# Nanobody substitutions against a Blastopirellula marina domain

The chemical problem at this site was one of mixed surfaces: strands bearing aliphatic and aromatic side chains lay beside loops with exposed backbone and scattered positive charges, and one binder had to meet both. The target was a carboxypeptidase regulatory-like domain-containing protein from Blastopirellula marina, and the binder was a 119-residue nanobody. Every structure and outcome here reflects a computer model's view of the interface, and none was measured in a lab.

Target sequence: MSSSSRDRLSRLALLCMACGLAVGCSRREHWMNDTYPASGVVLVNGEHAEGALIMLFPSDGPVDVRNSKPWGVVNADGSYRLGTYELEDGAPPGEYDVTLVWSLGLGPDRLKGAHSVPEKAVMHVTISQTNNELPPIELSGVSVLPPPTARSGPLTP

Starting nanobody: EVQLVESGGGVVQPGGSLRLSCAASGSDFDDYGVAWYRQAPGKQRELVALILSRGYTKSADSVKGRFTISRVNAKDTVYLQMNSLRPEDTALYYCYMQRLFAEEPEGYWGQGTLVTVSS

Predicted complex (target, then binder):
Amino acid sequence: MSSSSRDRLSRLALLCMACGLAVGCSRREHWMNDTYPASGVVLVNGEHAEGALIMLFPSDGPVDVRNSKPWGVVNADGSYRLGTYELEDGAPPGEYDVTLVWSLGLGPDRLKGAHSVPEKAVMHVTISQTNNELPPIELSGVSVLPPPTARSGPLTP
Amino acid sequence: EVQLVESGGGVVQPGGSLRLSCAASGSDFDDYGVAWYRQAPGKQRELVALILSRGYTKSADSVKGRFTISRVNAKDTVYLQMNSLRPEDTALYYCYMQRLFAEEPEGYWGQGTLVTVSS
Repeated sequence: MSSSSRDRLSRLALLCMACGLAVGCSRREHWMNDTYPASGVVLVNGEHAEGALIMLFPSDGPVDVRNSKPWGVVNADGSYRLGTYELEDGAPPGEYDVTLVWSLGLGPDRLKGAHSVPEKAVMHVTISQTNNELPPIELSGVSVLPPPTARSGPLTP
Repeated sequence: EVQLVESGGGVVQPGGSLRLSCAASGSDFDDYGVAWYRQAPGKQRELVALILSRGYTKSADSVKGRFTISRVNAKDTVYLQMNSLRPEDTALYYCYMQRLFAEEPEGYWGQGTLVTVSS
């Protein structure tokens, strides 16, 4: 366990150098657990669910003292990468219920709340101390609201 | 009671800068995504930029490279730094926040702050 913290600091420093980021590379606090890469894809009715938000709710107790929840945003190619303490830094090992909301513009969920809370999770996943390629989230034959426009955004007061 | 208060609007010349603030009260700010919207006279309200709790941001193409959204959760505040302002940025700017991962998502609007870019 203690050696994992040192290894993570070394890998974070290397990533910052490789990406040209020289400042703010070390963000780890003593309460944060090690994270491991975790990614997947989301398809809804055969289309990539660009702009969907995925959140992992720990299902077997908190994964750290703050009950952190890994999350990610689905890209145009349907892929997402989870982050917990920083953008796309992975997830702590553990058991999670996977939730999904398709609302990039902070408007109505295009999936109408079908999977927006852990009680309606779309799947259950285990994050291990390795590179985690999660099962695809594939929703077929589901009712979907149209993509947001200026008029389909949040209701005005 | 959740309340959002925008501030920082005003009149500026083209090429100028303004910084808008949106201060929240009565909520667990960390659980919300926050966005700035704007509405010009005779136009539909449009998304300007959004920011999620872990720092994910997205901006409208029309403001990309000129506007920067940020949040300071310890202050329950979101900022919109607007640089290189143009007359077409003239609008009433609204802060909006919404809890996304909830059975019944909550959304709240501020009253708006006016930005006028005079040519």

Numbering runs sequentially along each chain, without an antibody scheme. Each round modified the running best, initially the starting nanobody.

## 1. Binder Ser53 and Leu100

The first round tried p.Ser53Phe + p.Leu100Asp. In CDR2, Ser53 grazed target Trp71, while Leu100 in CDR3 packed against target Leu53. According to the prediction, the variant bound worse than the running best, and it was dropped.

Phe53 found no steady partner, and Asp100 only skimmed target Leu53, Val101, Ser103 and Leu106. A carboxylate among mostly nonpolar groups may have been costly, although the phenylalanine could also have contributed.

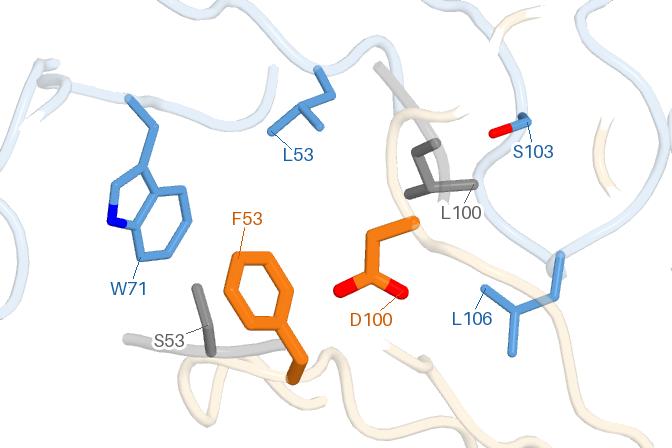
Close-up of p.Ser53Phe + p.Leu100Asp with target Leu53, Trp71, Ser103 and Leu106, showing old side chains in gray, new ones in orange and target residues in blue. In every panel, a dashed line is a polar contact in that particular model; the discussion ignores those that don't recur across predictions.

## 2. Binder Phe101 and Ala102

Next came p.Phe101Val + p.Ala102Leu, both in CDR3. Phe101 rested on target Leu53 and Met55, and Ala102 had no stable contact. The pair likely left complex formation about unaffected and was not kept.

Val101 packed on target Met55 and Phe57, while Leu102 brushed target Ser116. One hydrophobic contact appeared to have replaced another.

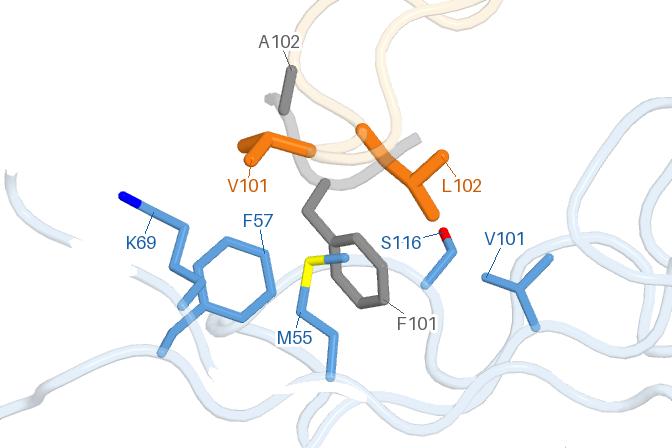
Close-up of p.Phe101Val + p.Ala102Leu with target Met55, Phe57 and Ser116, the previous binder overlaid on the new pose.

## 3. Binder Leu50 and Tyr96

In p.Leu50Phe + p.Tyr96Phe, the CDR2 leucine had lightly touched target Leu104, Gly105 and Leu106, and the CDR3 tyrosine had packed on target Leu106 and Pro154. With both substitutions, the complex was expected to be about as stable as before, so the running best stood.

Phe50 settled against target Leu104 and Gly105. Phe96 kept the tyrosine's partners, suggesting that the hydroxyl mattered little.

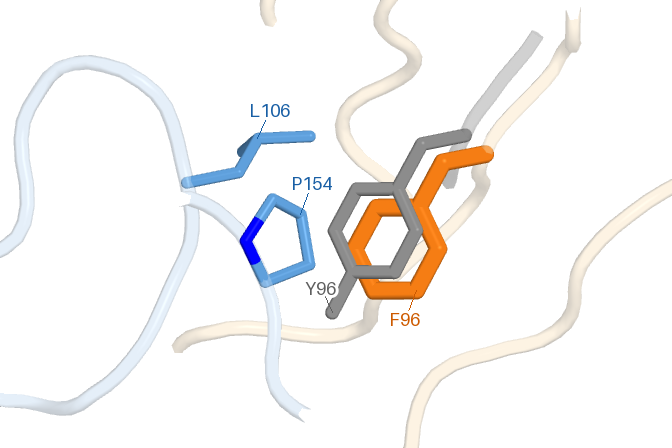
Close-up of p.Tyr96Phe with target Leu106 and Pro154.

## 4. Binder Leu52 and Phe101

This round combined p.Leu52Val + p.Phe101Leu. Leu52 in CDR2 lay against target Trp71, and Phe101 against target Leu53 and Met55. These substitutions in the binding region were predicted to disfavor binding strongly and were discarded.

Leu101 retained those partners, but the shorter Val52 hardly reached the tryptophan. Binder Arg54 also lost its packing on target Trp71 and its hydrogen bond to target Thr84. Loosened CDR2 packing was a plausible cause, though neither substitution was tested alone.

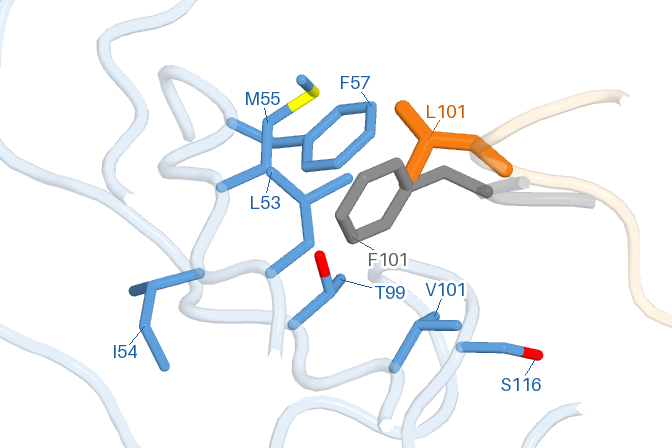
Close-up of p.Phe101Leu with target Leu53, Met55, Phe57 and Val101.

## 5. Binder Val34 and Glu103

The substitutions were p.Val34Ala + p.Glu103Asp. Val34 in CDR1 just reached target Leu106, and Glu103 in CDR3 formed a salt bridge with target Lys120. The predicted affinity stayed about where it was, and neither was retained.

Ala34 remained marginal. Asp103 preserved the salt bridge and packed on target Val117, so either acid seemed able to serve the lysine.

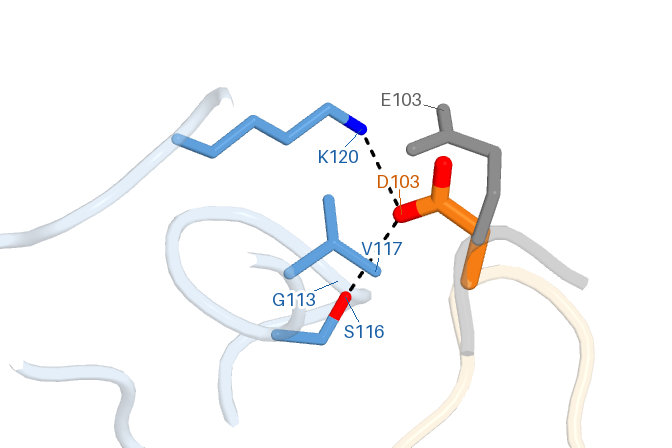
Close-up of p.Glu103Asp with target Val117 and Lys120.

## 6. Binder Arg54 and Pro105

Here the pair was p.Arg54Val + p.Pro105Tyr. Arg54 in CDR2 packed on target Trp71 and Thr84 and hydrogen-bonded to the latter's backbone, while Pro105 in CDR3 had no steady contact. According to the prediction, the variant bound better, and it became the running best.

Val54 kept the contact with target Trp71. Tyr105 lay on target Gly107, Pro108 and Leu155 and hydrogen-bonded to the Leu155 backbone. Aromatic rings suit glycine and proline surfaces, which may explain the gain, but removing the flexible, charged arginine could also have helped.

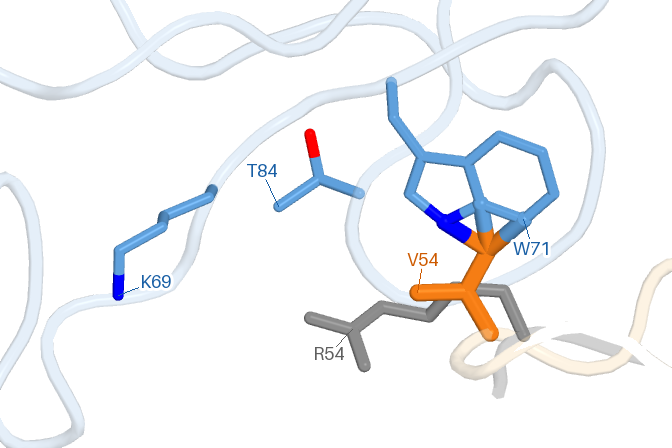
Close-up of p.Arg54Val with target Lys69, Trp71 and Thr84.

## 7. Binder Val34 and Leu100

The next variant carried p.Val34Met + p.Leu100Ile. Val34 grazed target Leu106, and Leu100 now sat only loosely near target Leu53, Val101, Gly105 and Leu106. The pair likely had little effect on complex formation and was set aside.

Met34 stayed peripheral, whereas Ile100 packed on target Leu53, Val101 and Leu106. Binder Gln44 lost contact with target Arg151, possibly offsetting the closer fit.

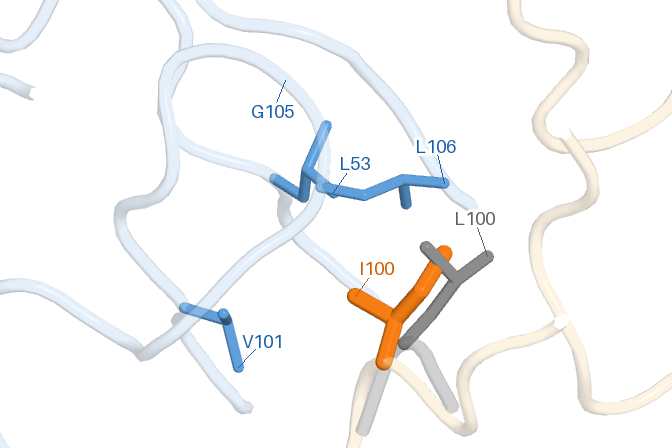
Close-up of p.Leu100Ile with target Leu53, Val101, Gly105 and Leu106.

## 8. Binder Gly33 and Ala35

Two small CDR1 residues, each in faint contact with target Leu106, were enlarged by p.Gly33Met + p.Ala35Trp. With these in place, the complex was expected to be far less stable, and the running best was unchanged.

Met33 reached target Leu53, and Trp35 met target Leu104 and Gly105. However, binder Tyr37, Gln44 and Leu52 separated from target Pro154, Arg151 and Leu53, respectively. The added bulk probably disturbed the seating of the target loop around Leu106.

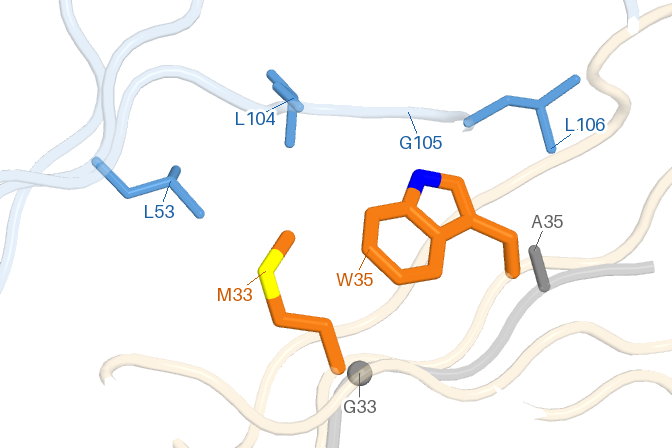
Close-up of p.Gly33Met + p.Ala35Trp with target Leu53, Leu104, Gly105 and Leu106.

## 9. Binder Leu52 and Tyr56

Both halves of p.Leu52Asn + p.Tyr56Thr fell in CDR2. Leu52 packed on target Leu53 and Trp71, and Tyr56 on target Trp71 and Val73. The model indicated that the pair strongly disfavored binding, so it was not carried forward.

Asn52 held only the tryptophan, which Thr56 scarcely touched. The pose shifted, and binder Tyr37 and Tyr96 left target Pro154. Smaller polar side chains seemed a poor cover for this hydrophobic strand surface.

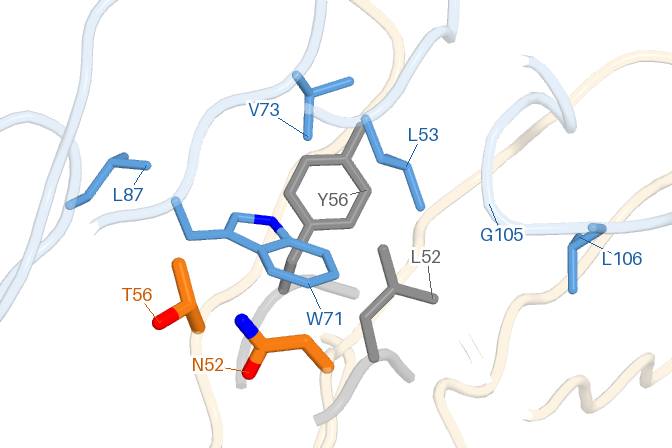
Close-up of p.Leu52Asn + p.Tyr56Thr with target Leu53, Trp71 and Val73.

## 10. Binder Gly33 and Tyr56

This round tested p.Gly33Arg + p.Tyr56Phe. Gly33 lay at the edge of target Leu106, and Tyr56 covered target Trp71 and Val73. The computed affinity fell sharply, and the variant was dropped.

Phe56 kept those contacts and added target Leu104. Arg33 packed on target Leu106 and hydrogen-bonded to the backbone of target Ser103, Gly105 and Gly107, while binder Gln98 lost its hold on Gly107. As in round 8, bulk at position 33 may have crowded the loop, though the missing tyrosine hydroxyl could not be excluded.

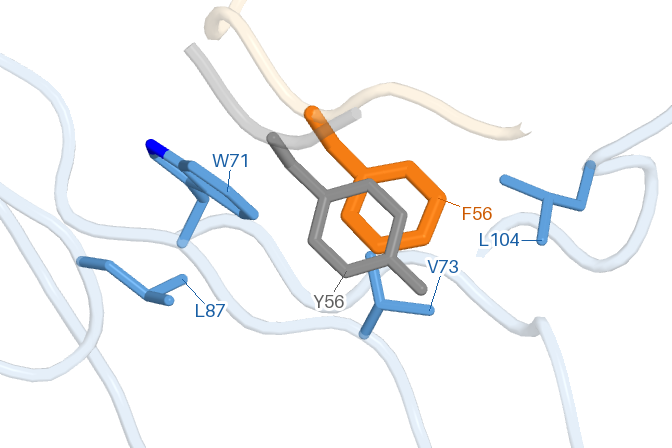
Close-up of p.Tyr56Phe with target Trp71, Val73 and Leu104.

## 11. Binder Phe101 and Tyr105

CDR3 received p.Phe101Tyr + p.Tyr105His. Phe101 by now spanned target Leu53, Ile54, Met55, Thr99, Leu100 and Val101, and Tyr105 engaged target Gly107, Pro108 and Leu155. According to the prediction, this variant bound worse than the running best, which stood.

Tyr101 touched only target Met55 and Phe57, and His105 had no steady partner. New salt bridges, from binder Asp30 and Asp31 to target Arg66 and Lys69, apparently did not repay the lost packing.

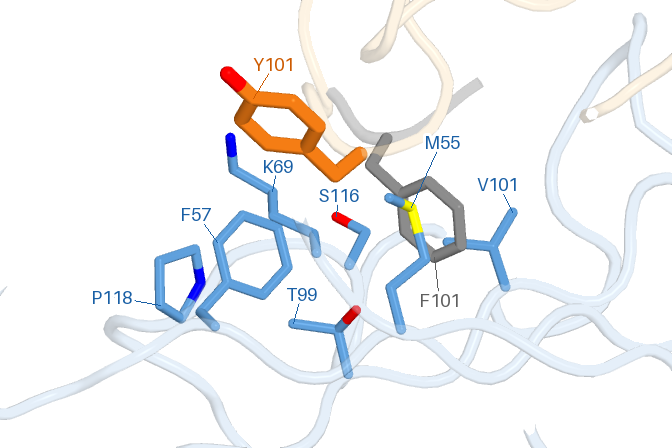
Close-up of p.Phe101Tyr with target Met55, Phe57, Thr99 and Val101.

## 12. Binder Tyr96 and Leu100

In p.Tyr96Ile + p.Leu100Ala, the tyrosine had packed on target Leu106 and Pro154, and the leucine had skimmed target Leu53, Val101, Gly105 and Leu106. Complex formation was likely about unaffected, and the pair was not adopted.

Ile96 kept the same partners, so a ring seemed unnecessary there. Ala100 made no steady contact, suggesting that the loosely seated leucine had contributed little.

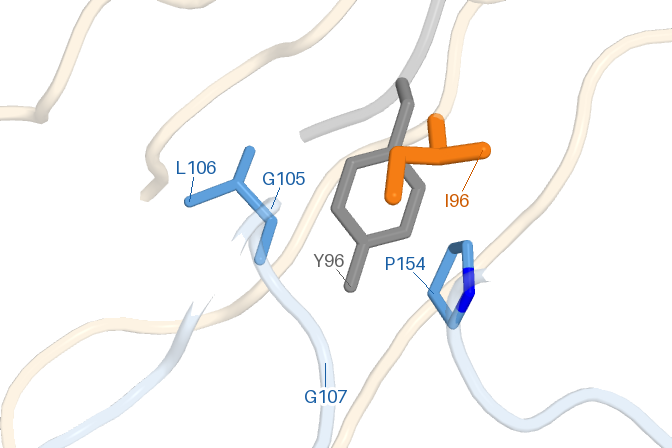
Close-up of p.Tyr96Ile with target Leu106 and Pro154.

## 13. Binder Leu52 and Tyr56

With p.Leu52Phe + p.Tyr56Lys, the changes fell on the CDR2 residues covering target Leu53, Trp71 and Val73. The resulting complex was expected to be less stable, and both were discarded.

Phe52 retained target Leu53 and Trp71, but Lys56 left the strand surface for target Leu87. Framework Trp109 of the binder also lost its hydrogen bond to target Leu155. Losing the tyrosine's packing may have mattered, although its effect was not isolated.

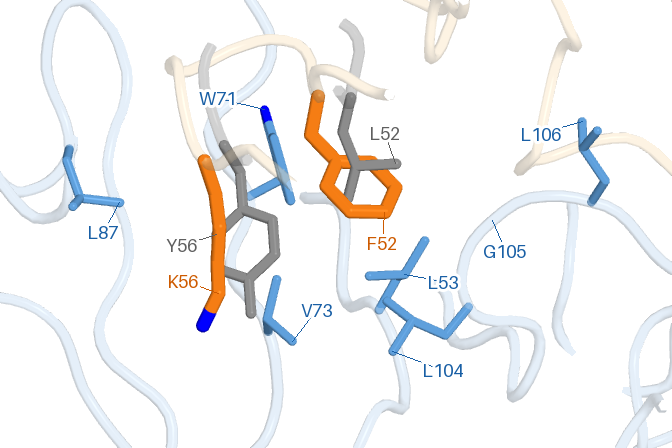
Close-up of p.Leu52Phe + p.Tyr56Lys with target Leu53, Trp71, Val73 and Leu87.

## 14. Binder Leu50 and Phe101

The substitutions were p.Leu50Asp + p.Phe101Lys. Leu50 brushed target Gly105 and Leu106, and Phe101 occupied the patch around target Met55 and Val101. Together they were predicted to disfavor binding, leaving the running best in place.

Asp50 remained marginal, Lys101 had no steady contact, and the pose moved. Binder Ala102 lost its backbone hydrogen bond to target Ser116. These nonpolar surroundings probably offered neither charge compensation for shedding water.

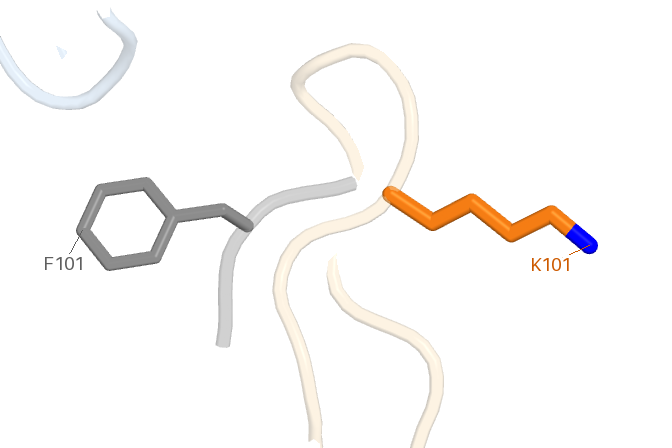
Close-up of p.Phe101Lys, the previous binder overlaid on the new pose.

## 15. Binder Gln98 and Leu100

This round introduced p.Gln98Ala + p.Leu100Ile in CDR3. Gln98 packed on target Leu106 and Gly107 and hydrogen-bonded to the Gly107 backbone, while Leu100 lightly touched target Leu53, Val101, Gly105 and Leu106. The predicted affinity rose greatly, and the variant became the running best.

Ala98 only grazed target Leu106, while Ile100 packed on target Val101, Ser103 and Leu106. Binder Ala35 closed on target Leu106, and binder Leu50 and Tyr37 engaged target Gly105, the latter through a hydrogen bond. Because p.Leu100Ile had brought no gain alongside p.Val34Met, the inference was that trimming Gln98 let the loop settle, perhaps in concert with the isoleucine.

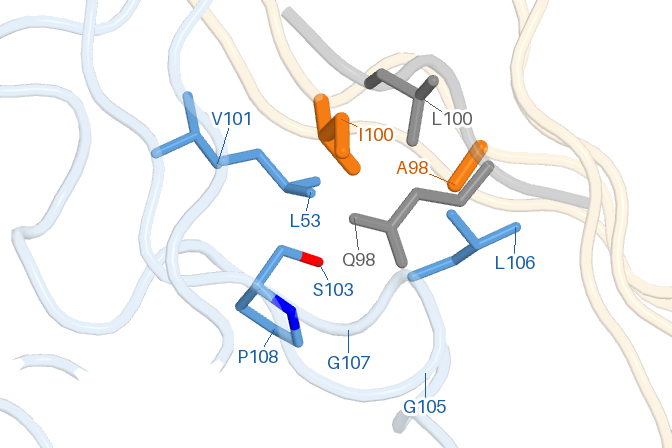
Close-up of p.Gln98Ala + p.Leu100Ile with target Val101, Ser103, Gly105, Leu106 and Gly107.

## What the predictions favored

The best design overall carried p.Arg54Val + p.Gln98Ala + p.Leu100Ile + p.Pro105Tyr. It was predicted to bind far better than the start, with a confidently modelled interface.

Final nanobody: EVQLVESGGGVVQPGGSLRLSCAASGSDFDDYGVAWYRQAPGKQRELVALILSVGYTKSADSVKGRFTISRVNAKDTVYLQMNSLRPEDTALYYCYMARIFAEEYEGYWGQGTLVTVSS

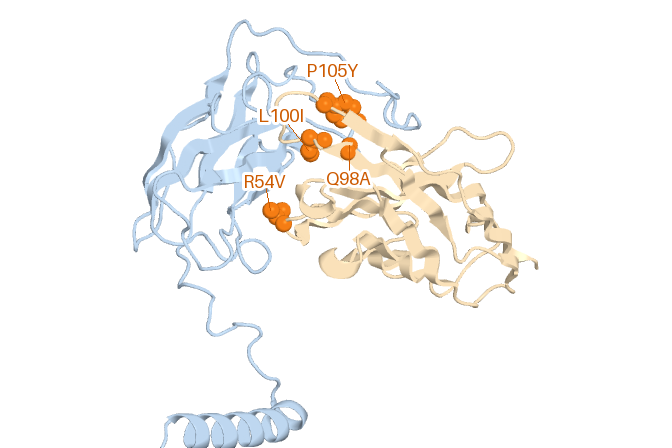
The whole final complex, with the target in pale blue, the binder in pale orange and side chains that differ from the start as orange spheres.

The predictions favored a roomy, nonpolar seat for target Gly105 and Leu106. On the binder, this meant small residues at 33, 35 and 98, hydrophobic ones at 50, 96 and 100, and Tyr37 bonding to the target backbone. Binder Tyr105 covered target Gly107 and Pro108, while binder Trp109 met target Pro154 and Thr156.

The target's strands, around Leu53, Met55, Trp71, Val73 and Val101, were best served by binder Leu52, Val54, Tyr56 and Phe101. An acid at binder position 103 paired with target Lys120.

Since substitutions came in pairs, the cautions remained inferences. The predictions argued against bulk at binder positions 33 and 35, charge at 50, 100 or 101, and replacing Leu52 or Tyr56. They also argued against adding polar contacts at the expense of hydrophobic packing.